# Designing a nanobody against a Methylobacterium DUF6894 protein

How does a binder cover a greasy patch that has charges all around it? That is the problem at this site on a DUF6894 domain-containing protein from Methylobacterium. Its helices and strands present leucine, isoleucine, methionine and aromatic side chains, bordered by aspartates, glutamates and arginines. Burying nonpolar surface is generally favorable, but any charged group buried with it needs a partner to replace the water it loses.

The target sequence, which may be one domain of the protein: MTRYFFNVYDGVSPIDTDGTELSDGQQARREAIRMAGLILMNEGDRLQAGRGWRLEVTDDTGLVLFQLDVQFTEMPGIVTLASDRARAASPRR

The starting nanobody: EVQLVESGGGLVQPGGSLRLSCTASGMQTGYKIYGWYRQAPGNQRELAATISQFGFTEYADSVKGRFTISRDKNTVYLQMNSLKPEDTAVYYCHLYLYPPGAGAHDYWGQGTQVTVSS

Co-folded model of the target and the binder:
Amino acid sequence: MTRYFFNVYDGVSPIDTDGTELSDGQQARREAIRMAGLILMNEGDRLQAGRGWRLEVTDDTGLVLFQLDVQFTEMPGIVTLASDRARAASPRR
Amino acid sequence: EVQLVESGGGLVQPGGSLRLSCTASGMQTGYKIYGWYRQAPGNQRELAATISQFGFTEYADSVKGRFTISRDKNTVYLQMNSLKPEDTAVYYCHLYLYPPGAGAHDYWGQGTQVTVSS
């Protein structure tokens, strides 16, 4: 059993100080993929148009083993700008 | 077995502040979402605030700007400012837990009473 740390990088998220005990790096890879899905399912508003996040996995020495990059891109001309105050107001990016 | 113990409830005047705490014990590894729910007499239990393991927060519209959820390891806090009589309720700590390779589990605390009255 080794403790792995799952860090979400979106410019504002805190570092994982808890860690997760898993049997090996293969289980850590499977859990990272599963966690990314859970973040998408449960934290959907975290993923803003034109802004992605990264799930980075380290071992207990801080060595980065792998990462998953998630992006959501709004295609230009699809979003109707009903209000200029809306955060999704710049679809031409 | 996961157990949630709340503290910090009490009687406070309108405009006052309280800080609720919830400590989780018997924790398993996995993806976690912590929350505070509240139930006034005669009403359904409703969400007040949640915070994910990765710091993503959500608030009910009725508490936005007045309540702040935060977490330090297995302890979650609810800072309640500018309290109003309509905030009077039993507040329940909640944990939504996904152990590795498993579906979600829900855990609830016993609740702590918050009363806002002159």
């Amino acid at each position: 059993m080794t403790r792995y740390f799952f860090n979400v990088y979106d410019g504002v998220s805190p570092i994982d100080t808890d860690g997760t005990e898993l049997s090996d790096g293969q289980q850590a890879r499977r859990e990272a993929i599963r966690m990314a899905g859970l973040i998408l399912m449960n934290e959907g508003d975290r993923l803003q148009a034109g802004r992605g996040w990264r799930l980075e996995v380290t071992d207990d020495t801080g060595l980065v083993l792998f990462q998953l990059d998630v992006q959501f891109t709004e295609m230009p001309g699809i979003v109707t700008l009903a209000s200029d105050r809306a955060r999704a107001a710049s679809p031409r990016r | 077995e996961v157990q949630l113990v709340e503290s910090g409830g009490g009687l406070v005047q309108p405009g006052g502040s309280l800080r609720l705490s919830c400590t989780a014990s018997g924790m398993q590894t996995g993806y976690k979402i912590y929350g505070w729910y509240r139930q006034a007499p005669g009403n359904q239990r409703e969400l007040a605030a949640t915070i994910s393991q990765f710091g993503f927060t959500e608030y009910a519209d009725s508490v936005k700007g007045r309540f702040t959820i935060s977490r330090d390891k297995n302890t979650v806090y609810l800072q309640m400012n500018s309290l109003k009589p309509e905030d009077t309720a039993v507040y329940y700590c909640h944990l939504y837990l996904y152990p590795p390779g498993a579906g979600a589990h829900d855990y609830w605390g016993q609740g702590t009473q918050v009363t806002v009255s002159s």

Nothing here is measured: every structure and outcome is a computed prediction. Residues are numbered sequentially along each chain, without an antibody numbering scheme, and CDR1 to CDR3 are the nanobody's binding loops. Each design mutates the working design, meaning the best binder so far, and is compared with it.

Design 1. Do tyrosine in place of Phe54 and asparagine in place of Tyr98 improve recognition of the target? Result: No, predicted recognition worsens. Phe54, in CDR2, rests against the target's Phe6, Val8 and Ile39, while Tyr98, in CDR3, covers its Leu38. Both mutations add polarity at nonpolar contacts, which may be the trouble, but the model finds no reliable pose to inspect.

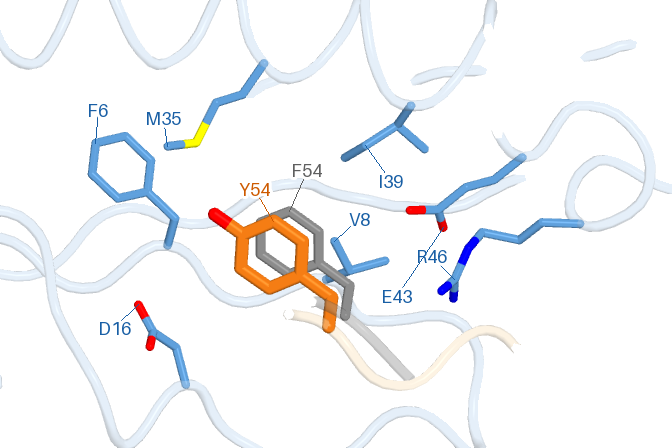
Tyrosine in place of Phe54, overlaid on the earlier pose near the target's Phe6, Val8 and Ile39, with the old side chain gray, the new one orange and target residues blue. The close-ups each come from a single predicted structure, whose polar contacts are dashed; the text counts only contacts that most of the models share.

Design 2. Are serine in place of Glu58 and tryptophan in place of Tyr98 likely to hurt the interaction? Result: Yes, they are predicted to hurt it. Glu58, in CDR2, has no stable contact to lose. Tryptophan might be too bulky against the target's Leu38, but with two mutations and an uncertain pose, that is a guess.

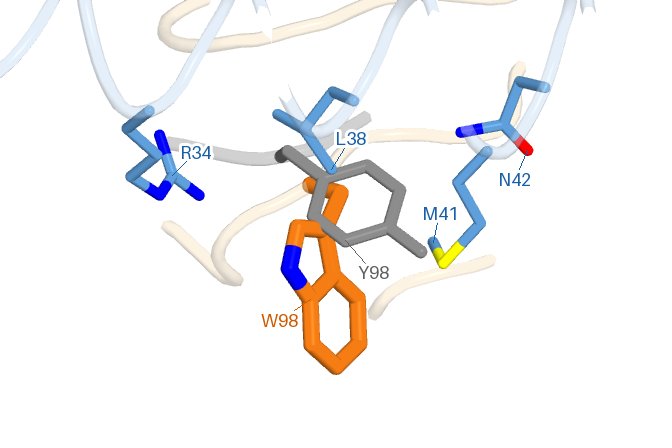
Tryptophan in place of Tyr98, overlaid on the earlier pose near the target's Arg34, Leu38 and Asn42.

Design 3. Do lysine in place of Tyr98 and aspartate in place of Gly101 hurt or help binding? Result: They hurt, the model predicts, and no dependable pose emerges. Lysine swaps the ring on the target's Leu38 for a charged chain. Gly101, in CDR3, only grazes the target's Glu31 and Arg34, so an aspartate there could meet repulsion as well as attraction.

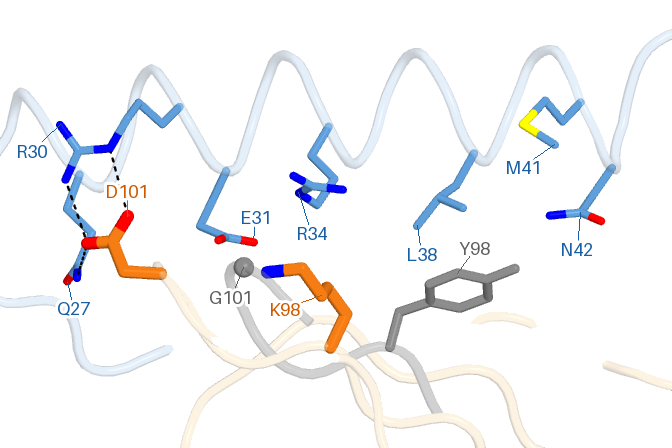
Lysine in place of Tyr98 and aspartate in place of Gly101, with the target's Glu31, Arg34 and Leu38.

Design 4. Is recognition improved by valine in place of Phe54 and glutamine in place of Gly101? Result: No, it is predicted to worsen, and the binder's placement is uncertain. Valine may be too short to span the target's Phe6, Val8 and Ile39, and glutamine restricts a backbone that glycine leaves flexible. Either could be responsible.

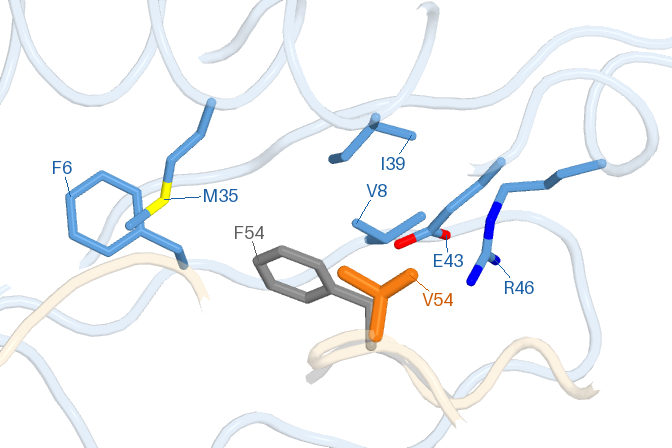
Valine in place of Phe54, overlaid on the earlier pose near the target's Phe6, Val8 and Ile39.

Design 5. Should we expect tryptophan in place of Tyr96 to harm the interaction? Result: Yes, the modelled interaction suffers. Tyr96, in CDR3, makes no consistent contact with the target, and the mutant has no convincing pose, so the contacts offer no explanation. The starting nanobody is still the working design.

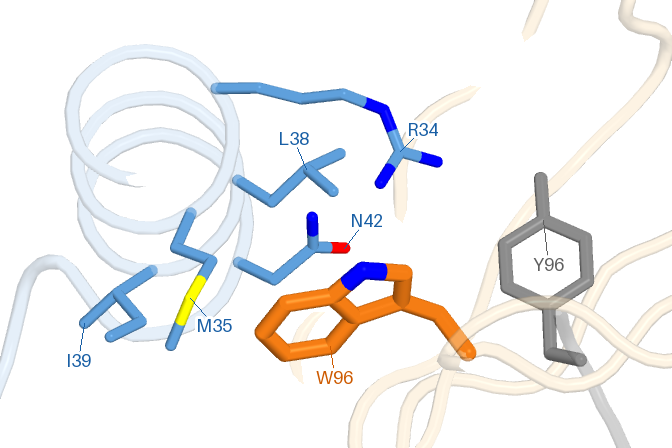
Tryptophan in place of Tyr96, with the target's Arg34, Leu38 and Asn42.

Design 6. Does serine in place of Thr29 hurt or help? Result: It helps predicted binding. This CDR1 residue lies against the target's Thr20 both before and after. Serine keeps the hydroxyl and drops a methyl group, perhaps easing the fit, though the unchanged contact does not account for the gain. Ser29 joins the working design.

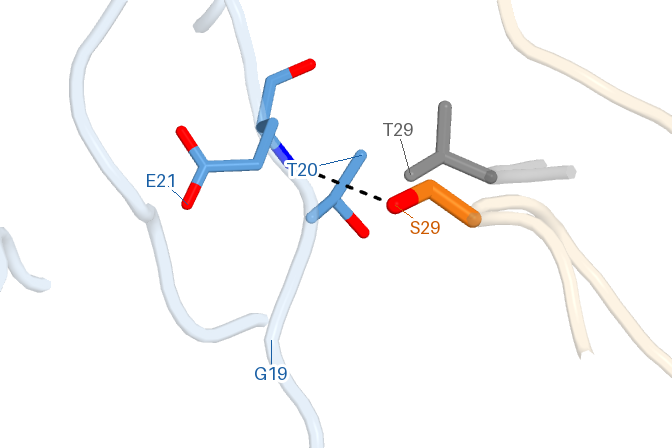
Serine in place of Thr29, with the target's Gly19, Thr20 and Glu21.

Design 7. Do leucine in place of Ser29 and lysine in place of Ser52 give better recognition? Result: No, predicted recognition is far worse, with no trustworthy pose. Ser29 sits on the target's Thr20, and Ser52, in CDR2, hydrogen-bonds to its Glu43. Lysine could in principle pair with that glutamate, but one or both larger side chains may simply not fit.

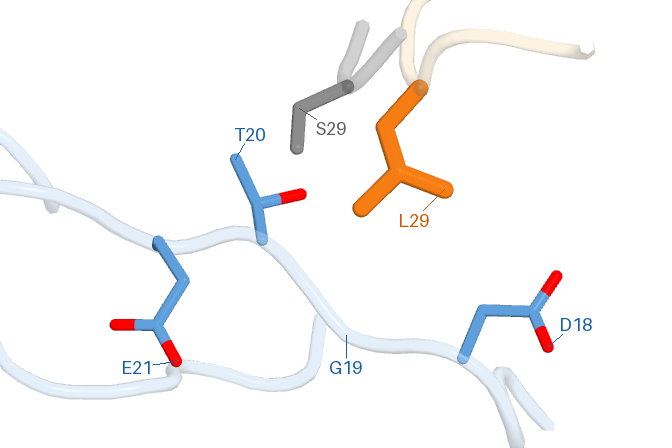
Leucine in place of Ser29, with the target's Asp18, Gly19 and Thr20.

Design 8. Is serine in place of Phe56 likely to weaken the interaction? Result: Yes, it is predicted to weaken. The CDR2 ring lies across the target's Glu43, Asp45 and Arg46, whereas serine offers a hydrogen bond to Glu43. The binder shifts: its Ser29 leaves the target's Thr20 for Asp16, and its Tyr31 gains packing on the target's Ile39 and Glu43. These new contacts apparently do not make up for the ring.

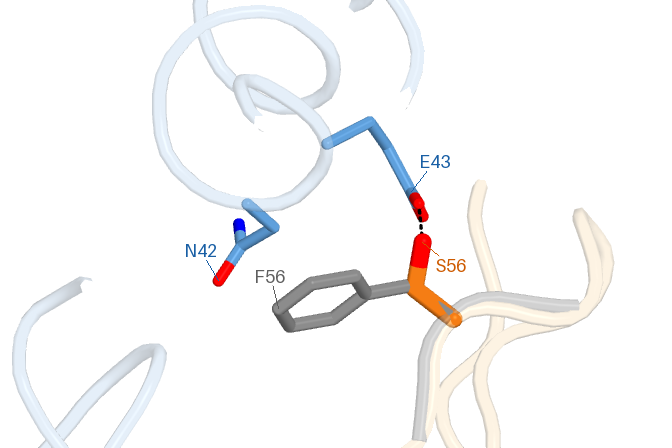
Serine in place of Phe56, with the old binder overlaid on the new pose near the target's Asn42 and Glu43.

Design 9. Does leucine in place of Pro100 help binding or hurt it? Result: It hurts predicted binding badly, leaving the pose unresolved. Pro100, in CDR3, nestles against the target's Leu22 and Glu31. Leucine is also nonpolar, so the loss may reflect proline's compact shape or the way its ring constrains the loop.

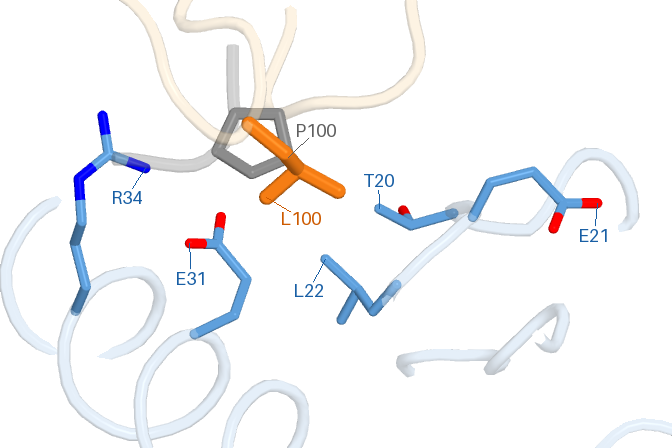
Leucine in place of Pro100, overlaid on the earlier pose near the target's Leu22, Glu31 and Arg34.

Design 10. Do methionine in place of Phe54 and tryptophan in place of Tyr96 improve recognition? Result: Yes, predicted recognition improves greatly. The pose shifts. Where Phe54 touches the target's Val8, Met35 and Ile39, Met54 reaches Asp10, Ile39, Glu43 and Trp53, and its backbone bonds to Glu43 and Arg46. Trp96 now meets the target's Leu38, and Ser29 bonds to the target's Asp16. A flexible methionine may settle where a rigid ring cannot. Trp96 alone fared worse in design 5, but that binder still had Thr29, so the credit cannot be divided. Both mutations are kept.

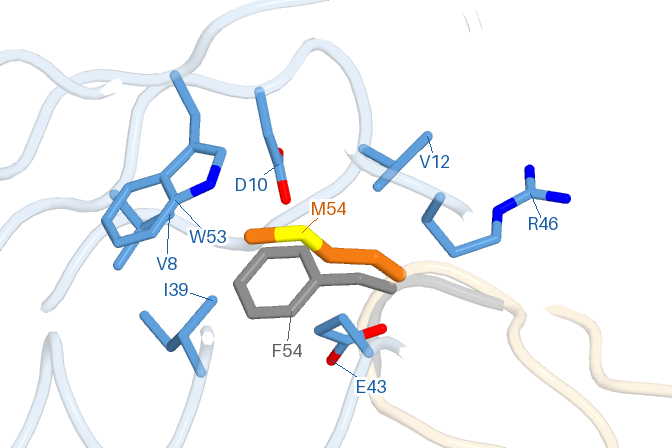
Methionine in place of Phe54, with the old binder overlaid on the new pose near the target's Asp10, Ile39, Glu43 and Trp53.

Design 11. Are glutamine in place of Ser29 and histidine in place of Tyr31 likely to damage the interaction? Result: Yes, the predicted damage is large. Ser29 hydrogen-bonds to the target's Asp16 and Asp18, while glutamine merely touches Asp16. Histidine preserves this CDR1 position's packing on the target's Leu38, Ile39, Asn42 and Glu43, but its hydrogen bond goes to Asn42 instead of Glu43. Losing the bonds to these acidic residues is a plausible cause.

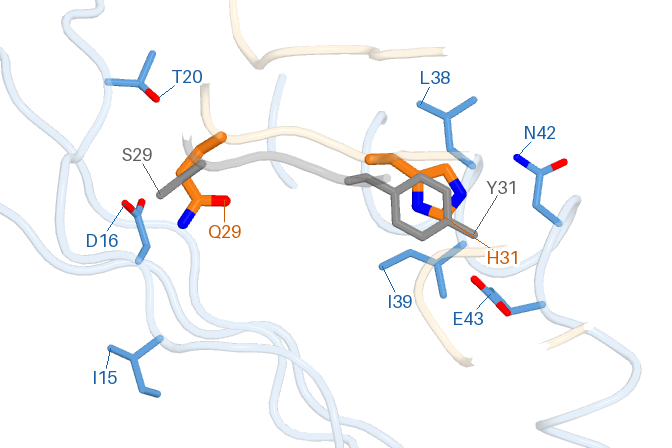
Glutamine in place of Ser29 and histidine in place of Tyr31, with the target's Asp16, Asn42 and Glu43.

Design 12. Does valine in place of Tyr98 hurt or help binding? Result: It hurts a great deal, by the model's prediction. In the current pose Tyr98 lies against the target's Arg34 and Leu38 and hydrogen-bonds to the arginine. Valine reaches only Leu38. The binder's Trp96 also loses that leucine, and two CDR2 contacts disappear, suggesting that the effect spreads across the interface.

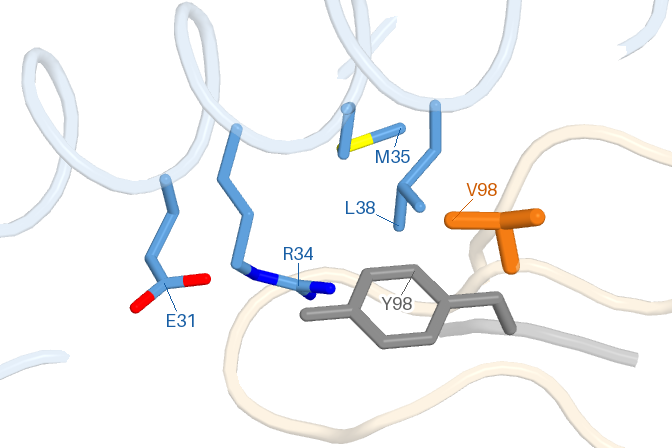
Valine in place of Tyr98, with the target's Arg34, Met35 and Leu38.

Design 13. Does phenylalanine in place of Tyr98 confer better recognition? Result: Yes, predicted recognition improves. Like valine, it keeps the target's Leu38, gives up Arg34 and costs Trp96 its leucine contact, so those changes cannot explain the opposite outcomes. The comparison suggests that a six-membered ring suits this spot and that the hydroxyl is dispensable. Phe98 is carried forward.

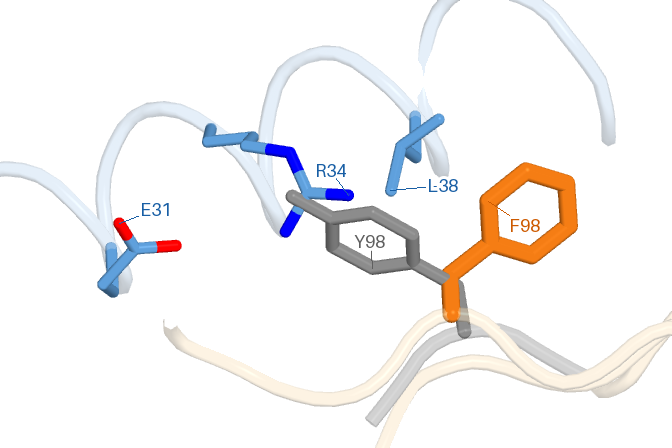
Phenylalanine in place of Tyr98, with the target's Glu31, Arg34 and Leu38.

Design 14. Would arginine in place of both Gln28 and Pro99 be expected to hurt the interaction? Result: No, it is predicted to help. In CDR1, Gln28 only brushes the target's Asp18, but Arg28 forms a salt bridge with it, and Ser29 gains contacts with the same acidic loop. In CDR3, Pro99's backbone bond to the target's Arg34 gives way to a bond from Arg99 to the target's Gly19 backbone. Positive charge probably suits this loop, although neither arginine is tested alone. Both enter the working design.

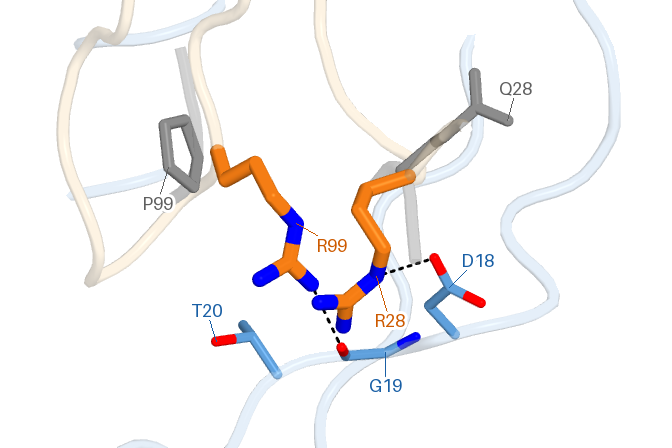
Arginine in place of Gln28 and Pro99, with the target's Asp18, Gly19 and Thr20.

Design 15. Is threonine in place of Pro100 a help or a hindrance? Result: A hindrance to predicted binding. Pro100 now touches the target's Phe6, Glu31 and Met35, with a backbone bond to Thr20. Threonine also bonds to Thr20 but loses Met35, and the binder's Arg99 lets go of the target's Gly19. As with leucine, the loop may miss the shape that proline imposes.

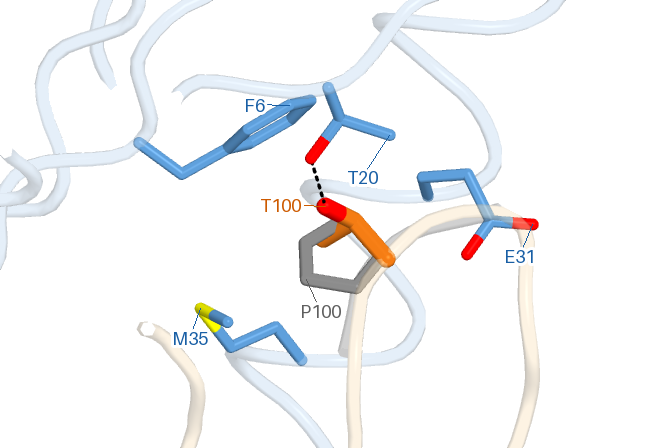
Threonine in place of Pro100, with the target's Phe6, Thr20, Glu31 and Met35.

Design 16. Do histidine in place of Phe56 and arginine in place of Gly101 improve recognition? Result: No, predicted recognition is about the same. His56 trades packing on the target's Glu43 and Gly44 for packing and a hydrogen bond with Asp45. Arg101 keeps the backbone bond to the target's Glu31 and adds contacts with Leu22 and the Glu21 backbone. Elsewhere, the binder's Tyr31 loses the target's Met35. Gains and losses may cancel, and neither mutation is kept.

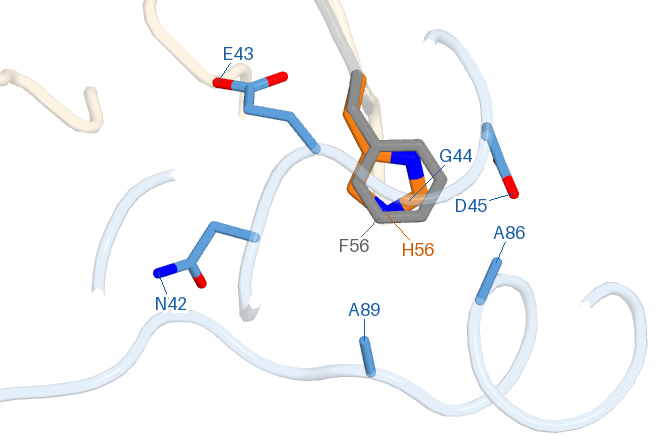
Histidine in place of Phe56, with the target's Glu43, Gly44 and Asp45.

Design 17. Are aspartate in place of Gly30 and glycine in place of Phe56 likely to hurt the interaction? Result: Yes, the model predicts they do. Gly30, in CDR1, skims the target's Met35, and aspartate finds no lasting partner. Gly56 has no side chain to cover the target's Glu43 and Gly44, echoing design 8. The binder's Ser29 and Arg99 also lose contacts with the target's Asp18 and Gly19, respectively. Either mutation could contribute.

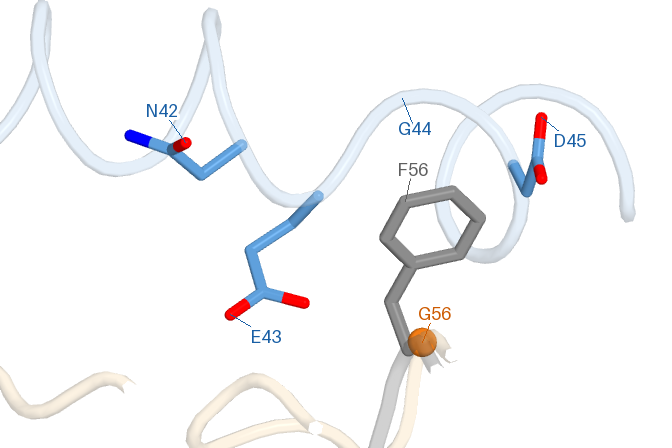
Glycine in place of Phe56, with the target's Glu43, Gly44 and Asp45.

The best binder overall is design 14, which carries Arg28, Ser29, Met54, Trp96, Phe98 and Arg99. Its interface is modelled with confidence, and its predicted binding is far better than that of the starting nanobody.

Its sequence: EVQLVESGGGLVQPGGSLRLSCTASGMRSGYKIYGWYRQAPGNQRELAATISQMGFTEYADSVKGRFTISRDKNTVYLQMNSLKPEDTAVYYCHLWLFRPGAGAHDYWGQGTQVTVSS

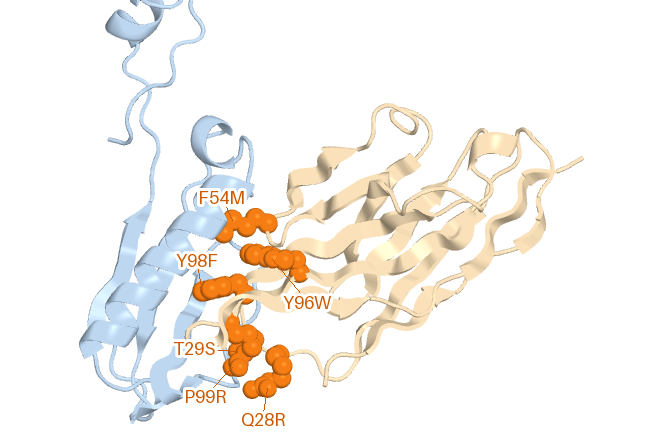
The final complex, with the target pale blue, the binder pale orange and the side chains that differ from the start as orange spheres.

So what does this target want? The predictions favor nonpolar cover for its helical face. In the final model, the binder's Tyr31, Trp96 and Phe98 converge on the target's Leu38, with Phe98 also reaching Arg34 and Met35. A flexible Met54, introduced together with Trp96, lies against the target's Ile39 and Trp53, and a rigid Pro100 meets its Phe6 and Met35.

Around the rim, they favor hydrogen-bond donors and positive charge. The binder's small Ser29 and long Arg28 engage the target's Asp16 and Asp18, and Arg99 reaches the target's Gly19 backbone. The hydroxyls of the binder's Tyr31 and Ser52 serve the target's Glu43, with a ring at binder position 56 alongside.

The predictions argue against shrinking the rings at 56 and 98 or replacing Pro100. On the weaker evidence of paired mutations, they also discourage larger side chains at 29 and 52, histidine at 31, and asparagine, lysine or tryptophan at 98.